Designing a minibinder for 6-carboxy-5,6,7,8-tetrahydropterin synthase

The target is 6-carboxy-5,6,7,8-tetrahydropterin synthase from Novosphingobium.

Target sequence: MTKALTGASAILQVAHTGPDGRLHGHTYEVTGWWEGEPCAVEMQARLQSWLEKFDHQSLPPRMSRAEDIGRQCMMALGCTAVDVNRPLERLYARIEP

Starting minibinder: SEEGDDANVSPENLKEMAKRLAKLLKKAKRAAKKDPKYKKHVIQIKVILSMARNVEARILRHLFEMMIETLEEIGTKKAKKFIKIAKKIAALIN

Every structure and outcome here comes from a computer prediction, and none has been measured in an assay.

1. The first mutant puts glutamine in place of Leu63, a residue in the binder's third helix that rests against the target's Met75. Predicted binding is far weaker, and no reliable bound structure emerges. A polar amide is probably a poor partner for the greasy methionine side chain. The starting design remains the baseline.

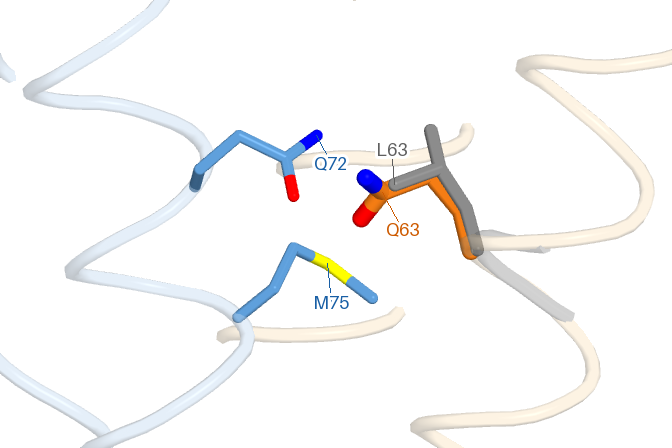
Glutamine in place of Leu63, laid onto the baseline's pose near target Gln72 and Met75, with the old side chain gray, the new one orange and the target's residues blue. These views use one predicted model apiece and draw its polar contacts as dashes; some don't hold up in repeat predictions, and the text doesn't count them.

2. Next comes tyrosine in place of Ile59, a binder loop residue that lies against the target's Arg62. Computed binding goes up, and this mutant becomes the baseline. The tyrosine keeps the arginine contact and adds a hydrogen bond to target Gln72, while the binder's Glu56 forms a salt bridge with the same arginine. A ring tipped with a hydroxyl seems suited to a spot that offers both surface to cover and a polar partner.

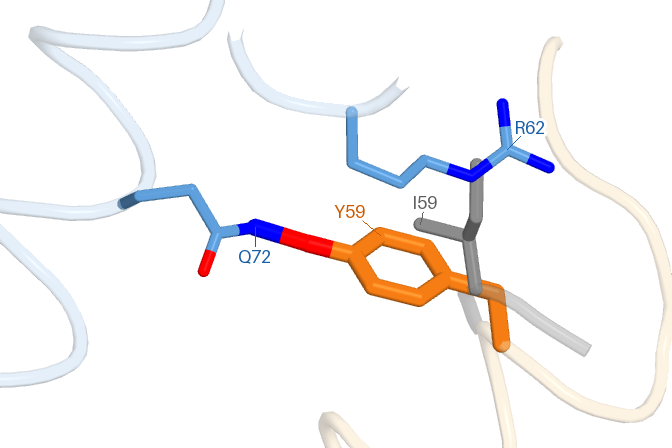
Tyrosine in place of Ile59, with target Arg62 and Gln72.

3. In the binder's second helix, Met51 leans on the target's Arg71, and this mutant has glutamine in place of Met51. It is a much poorer predicted binder, with no dependable placement on the target. The two side chains are similar in length, so the likely trouble is polarity. Arginine has a hydrocarbon stem beneath its charged tip, and a nonpolar neighbor can nestle against it.

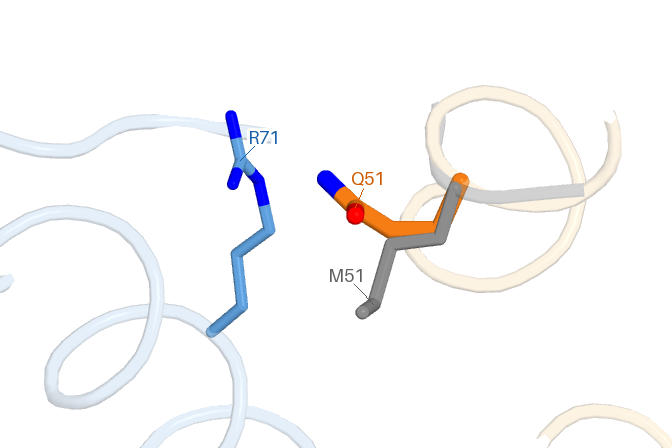
Glutamine in place of Met51, laid onto the baseline's pose beside target Arg71.

4. Leucine goes in place of Glu56, the binder loop residue now paired with the target's Arg62. Computed binding drops sharply, and the model cannot settle on a complex. Leucine is unable to form the salt bridge, though it may also be a bad fit for the loop itself, and this result does not separate the two explanations.

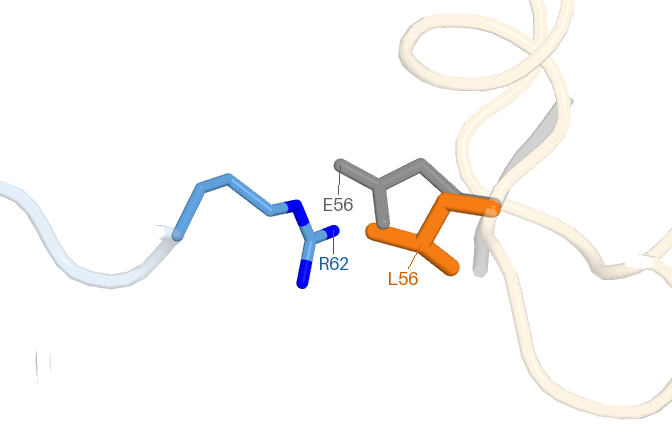
Leucine in place of Glu56, laid onto the baseline's pose beside target Arg62.

5. This mutant carries leucine in place of Lys46, which reaches from the binder's second helix to the target's Pro97. Predicted binding is much weaker, and the bound arrangement becomes uncertain. Leucine could in principle sit against a proline, so the contact alone does not explain the loss. The lysine's length or positive charge may matter.

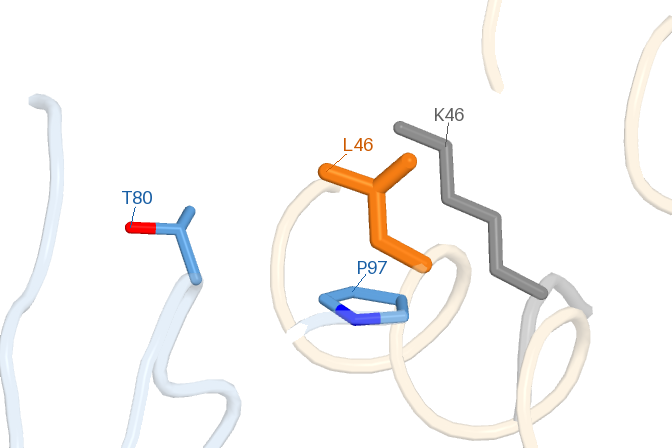
Leucine in place of Lys46, laid onto the baseline's pose near target Thr80 and Pro97.

6. Back at the binder's contact with target Arg71, the substitution is isoleucine in place of Met51. Predicted binding is about the same, and the baseline is kept. Isoleucine still touches the arginine, which suggests that nonpolar bulk matters more here than methionine's exact shape. Elsewhere, binder Lys40 picks up a contact with target Ala76, and binder Glu56 loses its salt bridge to target Arg62 at no evident net cost.

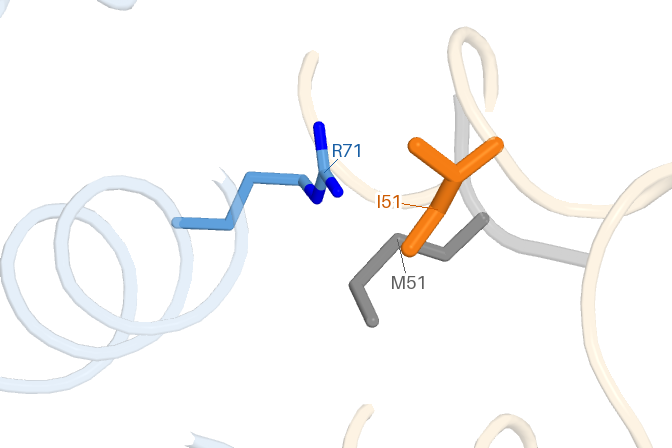
Isoleucine in place of Met51, with target Arg71.

7. Three substitutions arrive together: leucine in place of Lys39, threonine in place of Val47 and arginine in place of Glu56. Lys39 pairs with the binder's own Glu35, Val47 sits against target Met74 and Met75, and Glu56 pairs with target Arg62. Computed binding falls a long way, leaving no trustworthy complex. The mutant removes an internal salt bridge, brings a hydroxyl to a greasy patch and sets a positive charge near an arginine. Any of these could be responsible.

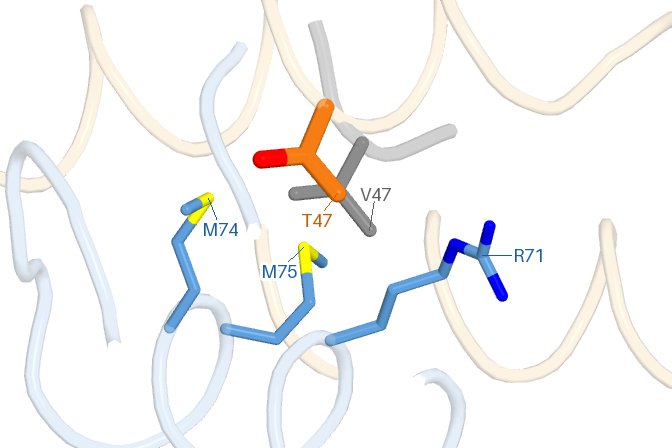
Threonine in place of Val47, with target Arg71, Met74 and Met75.

8. The binder's contact with target Pro97 changes again, with glutamate in place of Lys46. The result is a far poorer predicted binder that finds no convincing position on the target. Glutamate and leucine differ greatly in polarity, but both are shorter than lysine and lack its positive charge. Reach or charge is therefore a plausible requirement, although the contacts cannot say which.

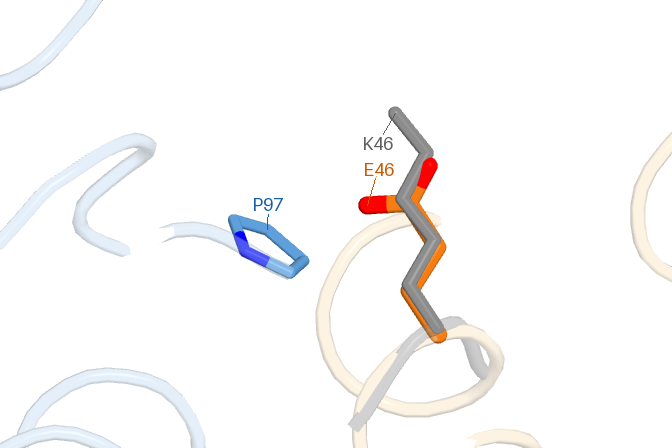
Glutamate in place of Lys46, laid onto the baseline's pose beside target Pro97.

9. Here the only change is alanine in place of Val47, the second-helix residue of the binder that meets target Met74 and Met75. Predicted binding is far weaker, and the docking is unreliable. Alanine suits a helix well, so the likelier problem is its size: trimming away valine's methyl groups would leave a gap against the methionines.

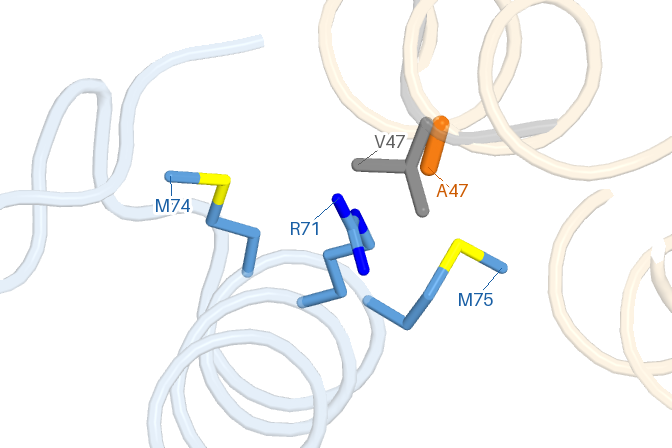
Alanine in place of Val47, laid onto the baseline's pose near target Arg71, Met74 and Met75.

10. This mutant combines tyrosine in place of Lys40, arginine in place of Lys46 and tryptophan in place of Glu56. The binder's Lys40 hydrogen bonds to the backbone of target Ala76 and lies along Leu77 and Gly78, while Lys46 touches target Pro97 and Glu56 pairs with target Arg62. Computed binding goes down steeply, with no credible bound structure. Losing Lys40's hold on the end of the target helix may contribute, but no single substitution can be blamed, and arginine at position 46 is not tested alone.

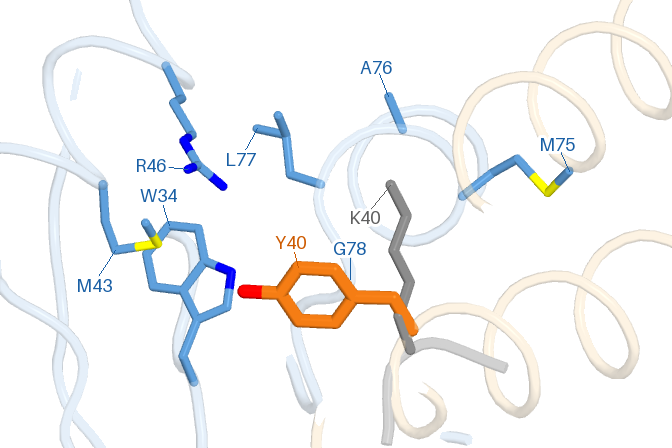
Tyrosine in place of Lys40, with nearby target residues including Met75, Ala76, Leu77 and Gly78.

11. The binder loop now gets isoleucine in place of Glu56, the partner of target Arg62. This is a much poorer predicted binder, and its placement is unresolved. The result echoes leucine at the same position. Since mutant 6 loses the salt bridge without a net penalty, the broken pair may not be the whole story, and the loop may simply tolerate a greasy residue badly here.

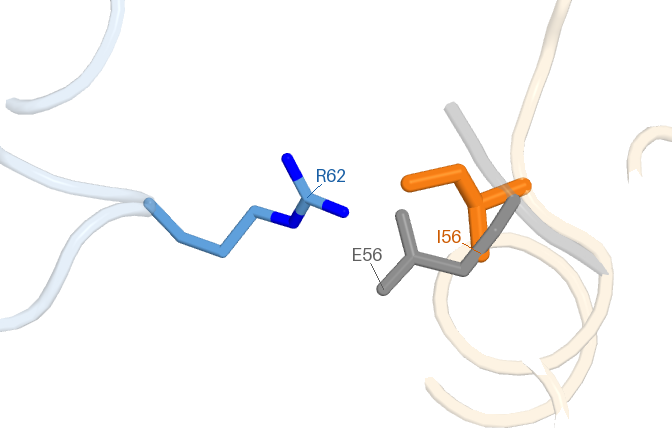
Isoleucine in place of Glu56, laid onto the baseline's pose beside target Arg62.

12. In the binder's third helix, phenylalanine goes in place of Leu63, which touches target Met75. Predicted binding is stronger, making this the new baseline. The ring reaches target Arg71 as well as Met75, and the binder shifts on the target. Binder Val47 gains a contact with target Pro97, and binder Arg58 forms a salt bridge with target Asp68, though it also nears the like-charged Arg65. The shift costs the binder its Glu56 salt bridge, the hydrogen bond from Tyr59 to target Gln72, and Ile43's contact with target Cys79. Broader nonpolar coverage and the new charge pair apparently outweigh those losses.

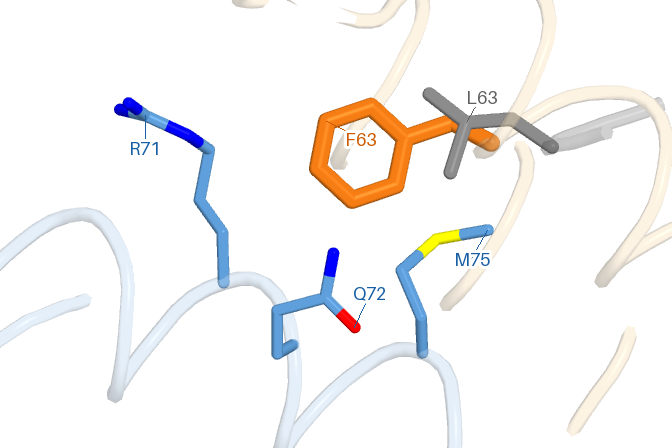
Phenylalanine in place of Leu63, with target Arg71, Gln72 and Met75.

13. The next substitution is methionine in place of Gln44, a second-helix residue of the binder that both rests on target Met75 and hydrogen bonds to its backbone. Computed binding goes down. Methionine keeps the packing but cannot make the hydrogen bond, and binder Arg58 also loses its salt bridge with target Asp68. Even beside a greasy side chain, a polar group seems valuable when it has a backbone partner.

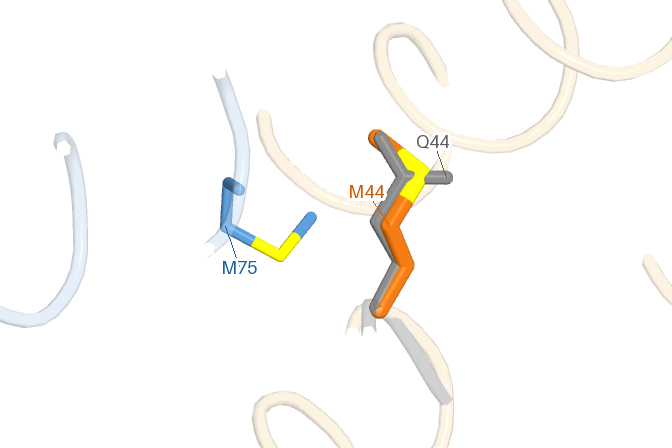
Methionine in place of Gln44, with target Met75.

14. This mutant has serine in place of Met51, the binder residue lying against target Arg71. Predicted binding is much weaker, and no well-defined complex forms in the model. Serine is both small and polar, so it probably cannot cover the arginine's stem as methionine and isoleucine do.

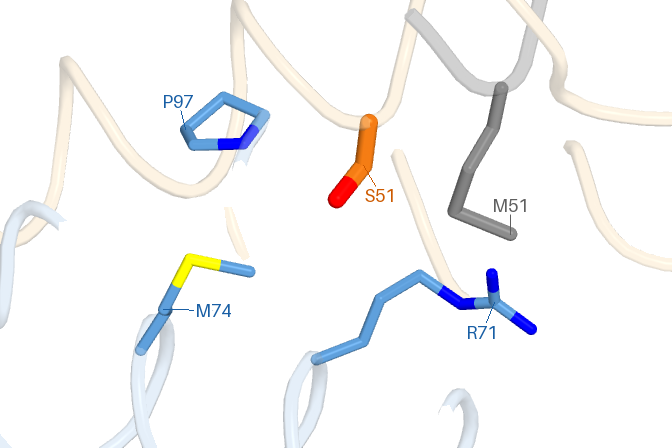
Serine in place of Met51, laid onto the baseline's pose near target Arg71, Met74 and Pro97.

15. Three binder positions change at once, with isoleucine in place of Tyr59, leucine in place of Phe63 and alanine in place of Ile93. Tyr59 touches target Pro61 and Arg62, Phe63 touches target Arg71 and Met75, and Ile93, in the fourth helix, has no lasting contact with the target. The mutant is a far poorer predicted binder. Ile59 makes no consistent target contact, Leu63 reaches only Met75, and Ala93 stays off the interface. Binder Val47 also leaves target Pro97, and binder Arg58 leaves target Asp68 and Arg65. Undoing both earlier gains is the likely cause, though Ala93 could also affect the binder's fold.

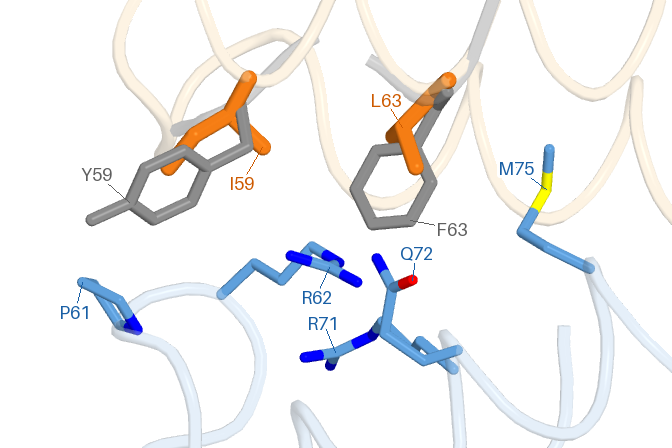
Leucine in place of Phe63 and isoleucine in place of Tyr59, with target Pro61, Arg62, Arg71, Gln72 and Met75.

16. Glutamine in place of Met51 returns, now on the baseline that carries Phe63, where the methionine still touches target Arg71. Computed binding again plunges, and the binder has no secure position. The preference for a nonpolar side chain here appears to survive the shift in pose.

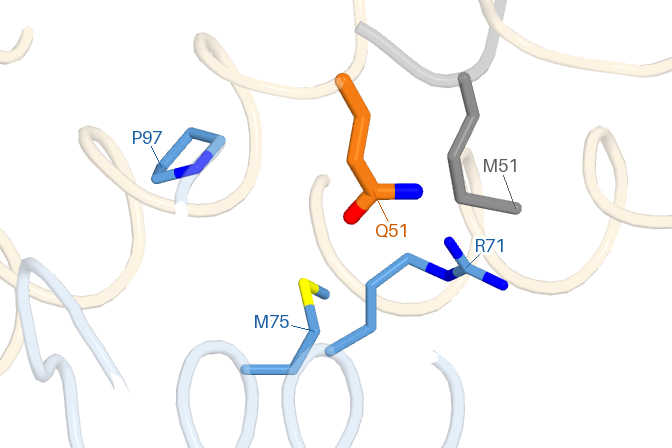
Glutamine in place of Met51, laid onto the baseline's pose near target Arg71, Met75 and Pro97.

17. The binder's second helix takes tryptophan in place of Ile48, another neighbor of target Met75. Predicted binding is far weaker. The tryptophan makes no stable contact with the target, binder Ile43 loses target Thr80, and binder Val47 loses target Arg71 and Pro97. New contacts, from binder Glu56 to target Arg71 and from binder His62 to target Gln72, do not compensate. The large ring probably cannot fit where isoleucine sits and disturbs how the helix lies.

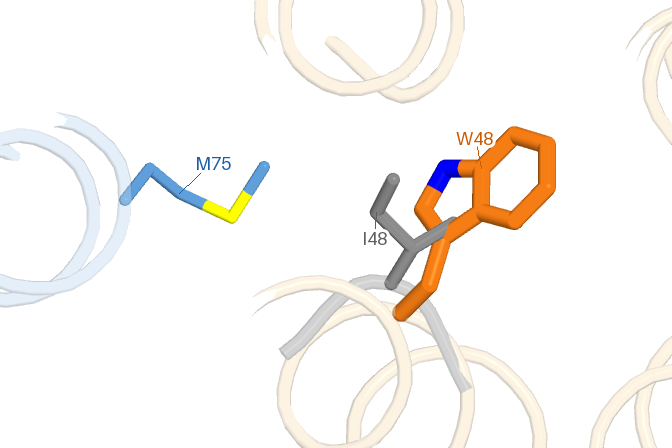
Tryptophan in place of Ile48, with target Met75.

18. This mutant brings arginine in place of Lys40, glutamine in place of Ile43 and phenylalanine in place of Tyr59. On the target, Lys40 bonds to the Ala76 backbone and touches Ala76, Leu77 and Gly78; Ile43 touches Met74, Gly78 and Thr80; and Tyr59 touches Pro61 and Arg62. Computed binding goes down heavily, and the complex cannot be placed with confidence. Making position 43 polar is the most drastic chemical change and a reasonable suspect, but its effect is not isolated.

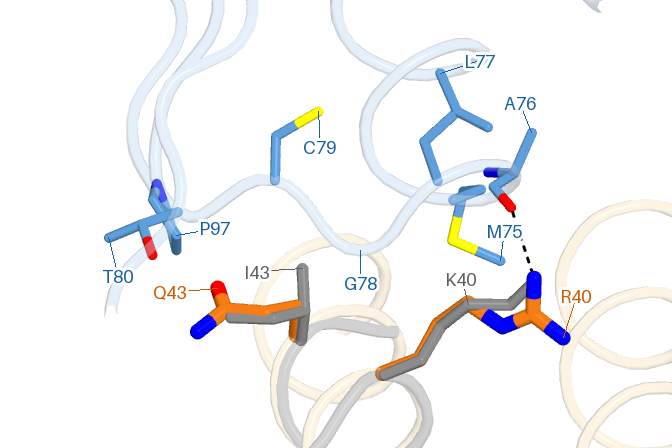
Arginine in place of Lys40 and glutamine in place of Ile43, with target Met75 through Thr80 and Pro97.

19. The substitutions here are glycine in place of Val55, asparagine in place of His62 and tyrosine in place of Phe63. The binder's loop residue Val55 has no regular target contact. Its His62, in the third helix, rests on target Arg62 and hydrogen bonds to that residue and Gln72, while Phe63 covers target Arg71 and Met75. The mutant is a better predicted binder and becomes the baseline. Gly55 stays off the target, Asn62 keeps only the bond to Gln72, and Tyr63 extends the ring's contacts to Gln72. Binder Arg58 gains a hydrogen bond to target Ser64 and packs against Arg65. Wider ring coverage or a more flexible loop could help, but the credit belongs to the group.

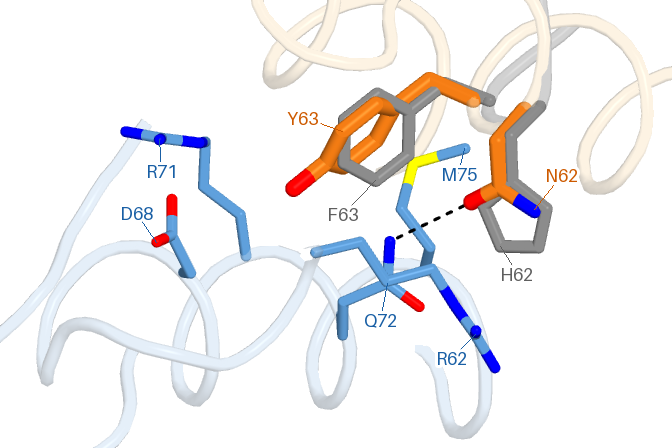
Tyrosine in place of Phe63 and asparagine in place of His62, with target Arg62, Asp68, Arg71, Gln72 and Met75.

Mutant 19 is the best design overall, with a confidently modelled interface and far stronger predicted binding than the start. It differs from the starting minibinder by Gly55, Tyr59, Asn62 and Tyr63.

Final sequence: SEEGDDANVSPENLKEMAKRLAKLLKKAKRAAKKDPKYKKHVIQIKVILSMARNGEARYLRNYFEMMIETLEEIGTKKAKKFIKIAKKIAALIN

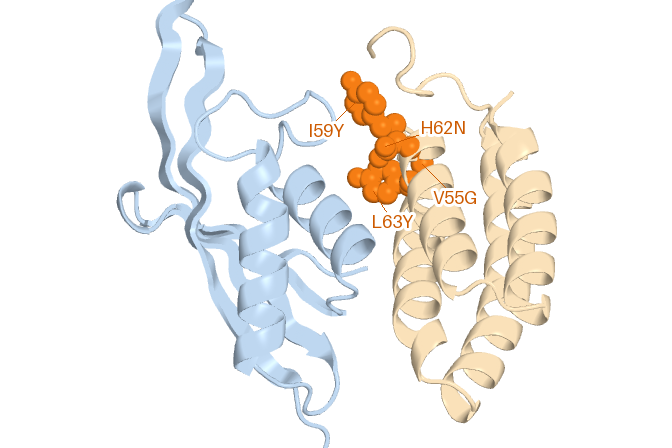
The final complex, with the target pale blue, the binder pale orange and the side chains that differ from the start shown as orange spheres.

The predictions favor a binder that surrounds the target's Met75 and covers neighboring Met74 and Arg71. In the binder's second helix, that means valine at 47, isoleucine at 48, and methionine or isoleucine at 51. In the third helix, an aromatic ring at 63 does better than leucine, and Met66 adds contact with target Met75 and Ala76. Ile43 extends the packing toward target Gly78 and Thr80, though it is never changed alone.

Around this center, the models favor well-placed polar groups. Binder Gln44 and Lys40 hydrogen bond to the target backbone at Met75 and Ala76, and lysine is the preferred residue among those tried at 46, beside target Pro97. In the binder's loop, tyrosine at 59 covers target Pro61 and Arg62, and Arg58 engages target Pro61, Ser64 and Asp68 despite positive charges nearby. Binder Asn62 supplies a hydrogen bond to target Gln72.

The changes to avoid, on these predictions, are glutamine at binder positions 51 or 63, small side chains at 47 or 51, and tryptophan at 48. Extra grease is no general remedy either: computed binding goes down with methionine at 44, leucine at 46, and leucine or isoleucine at 56.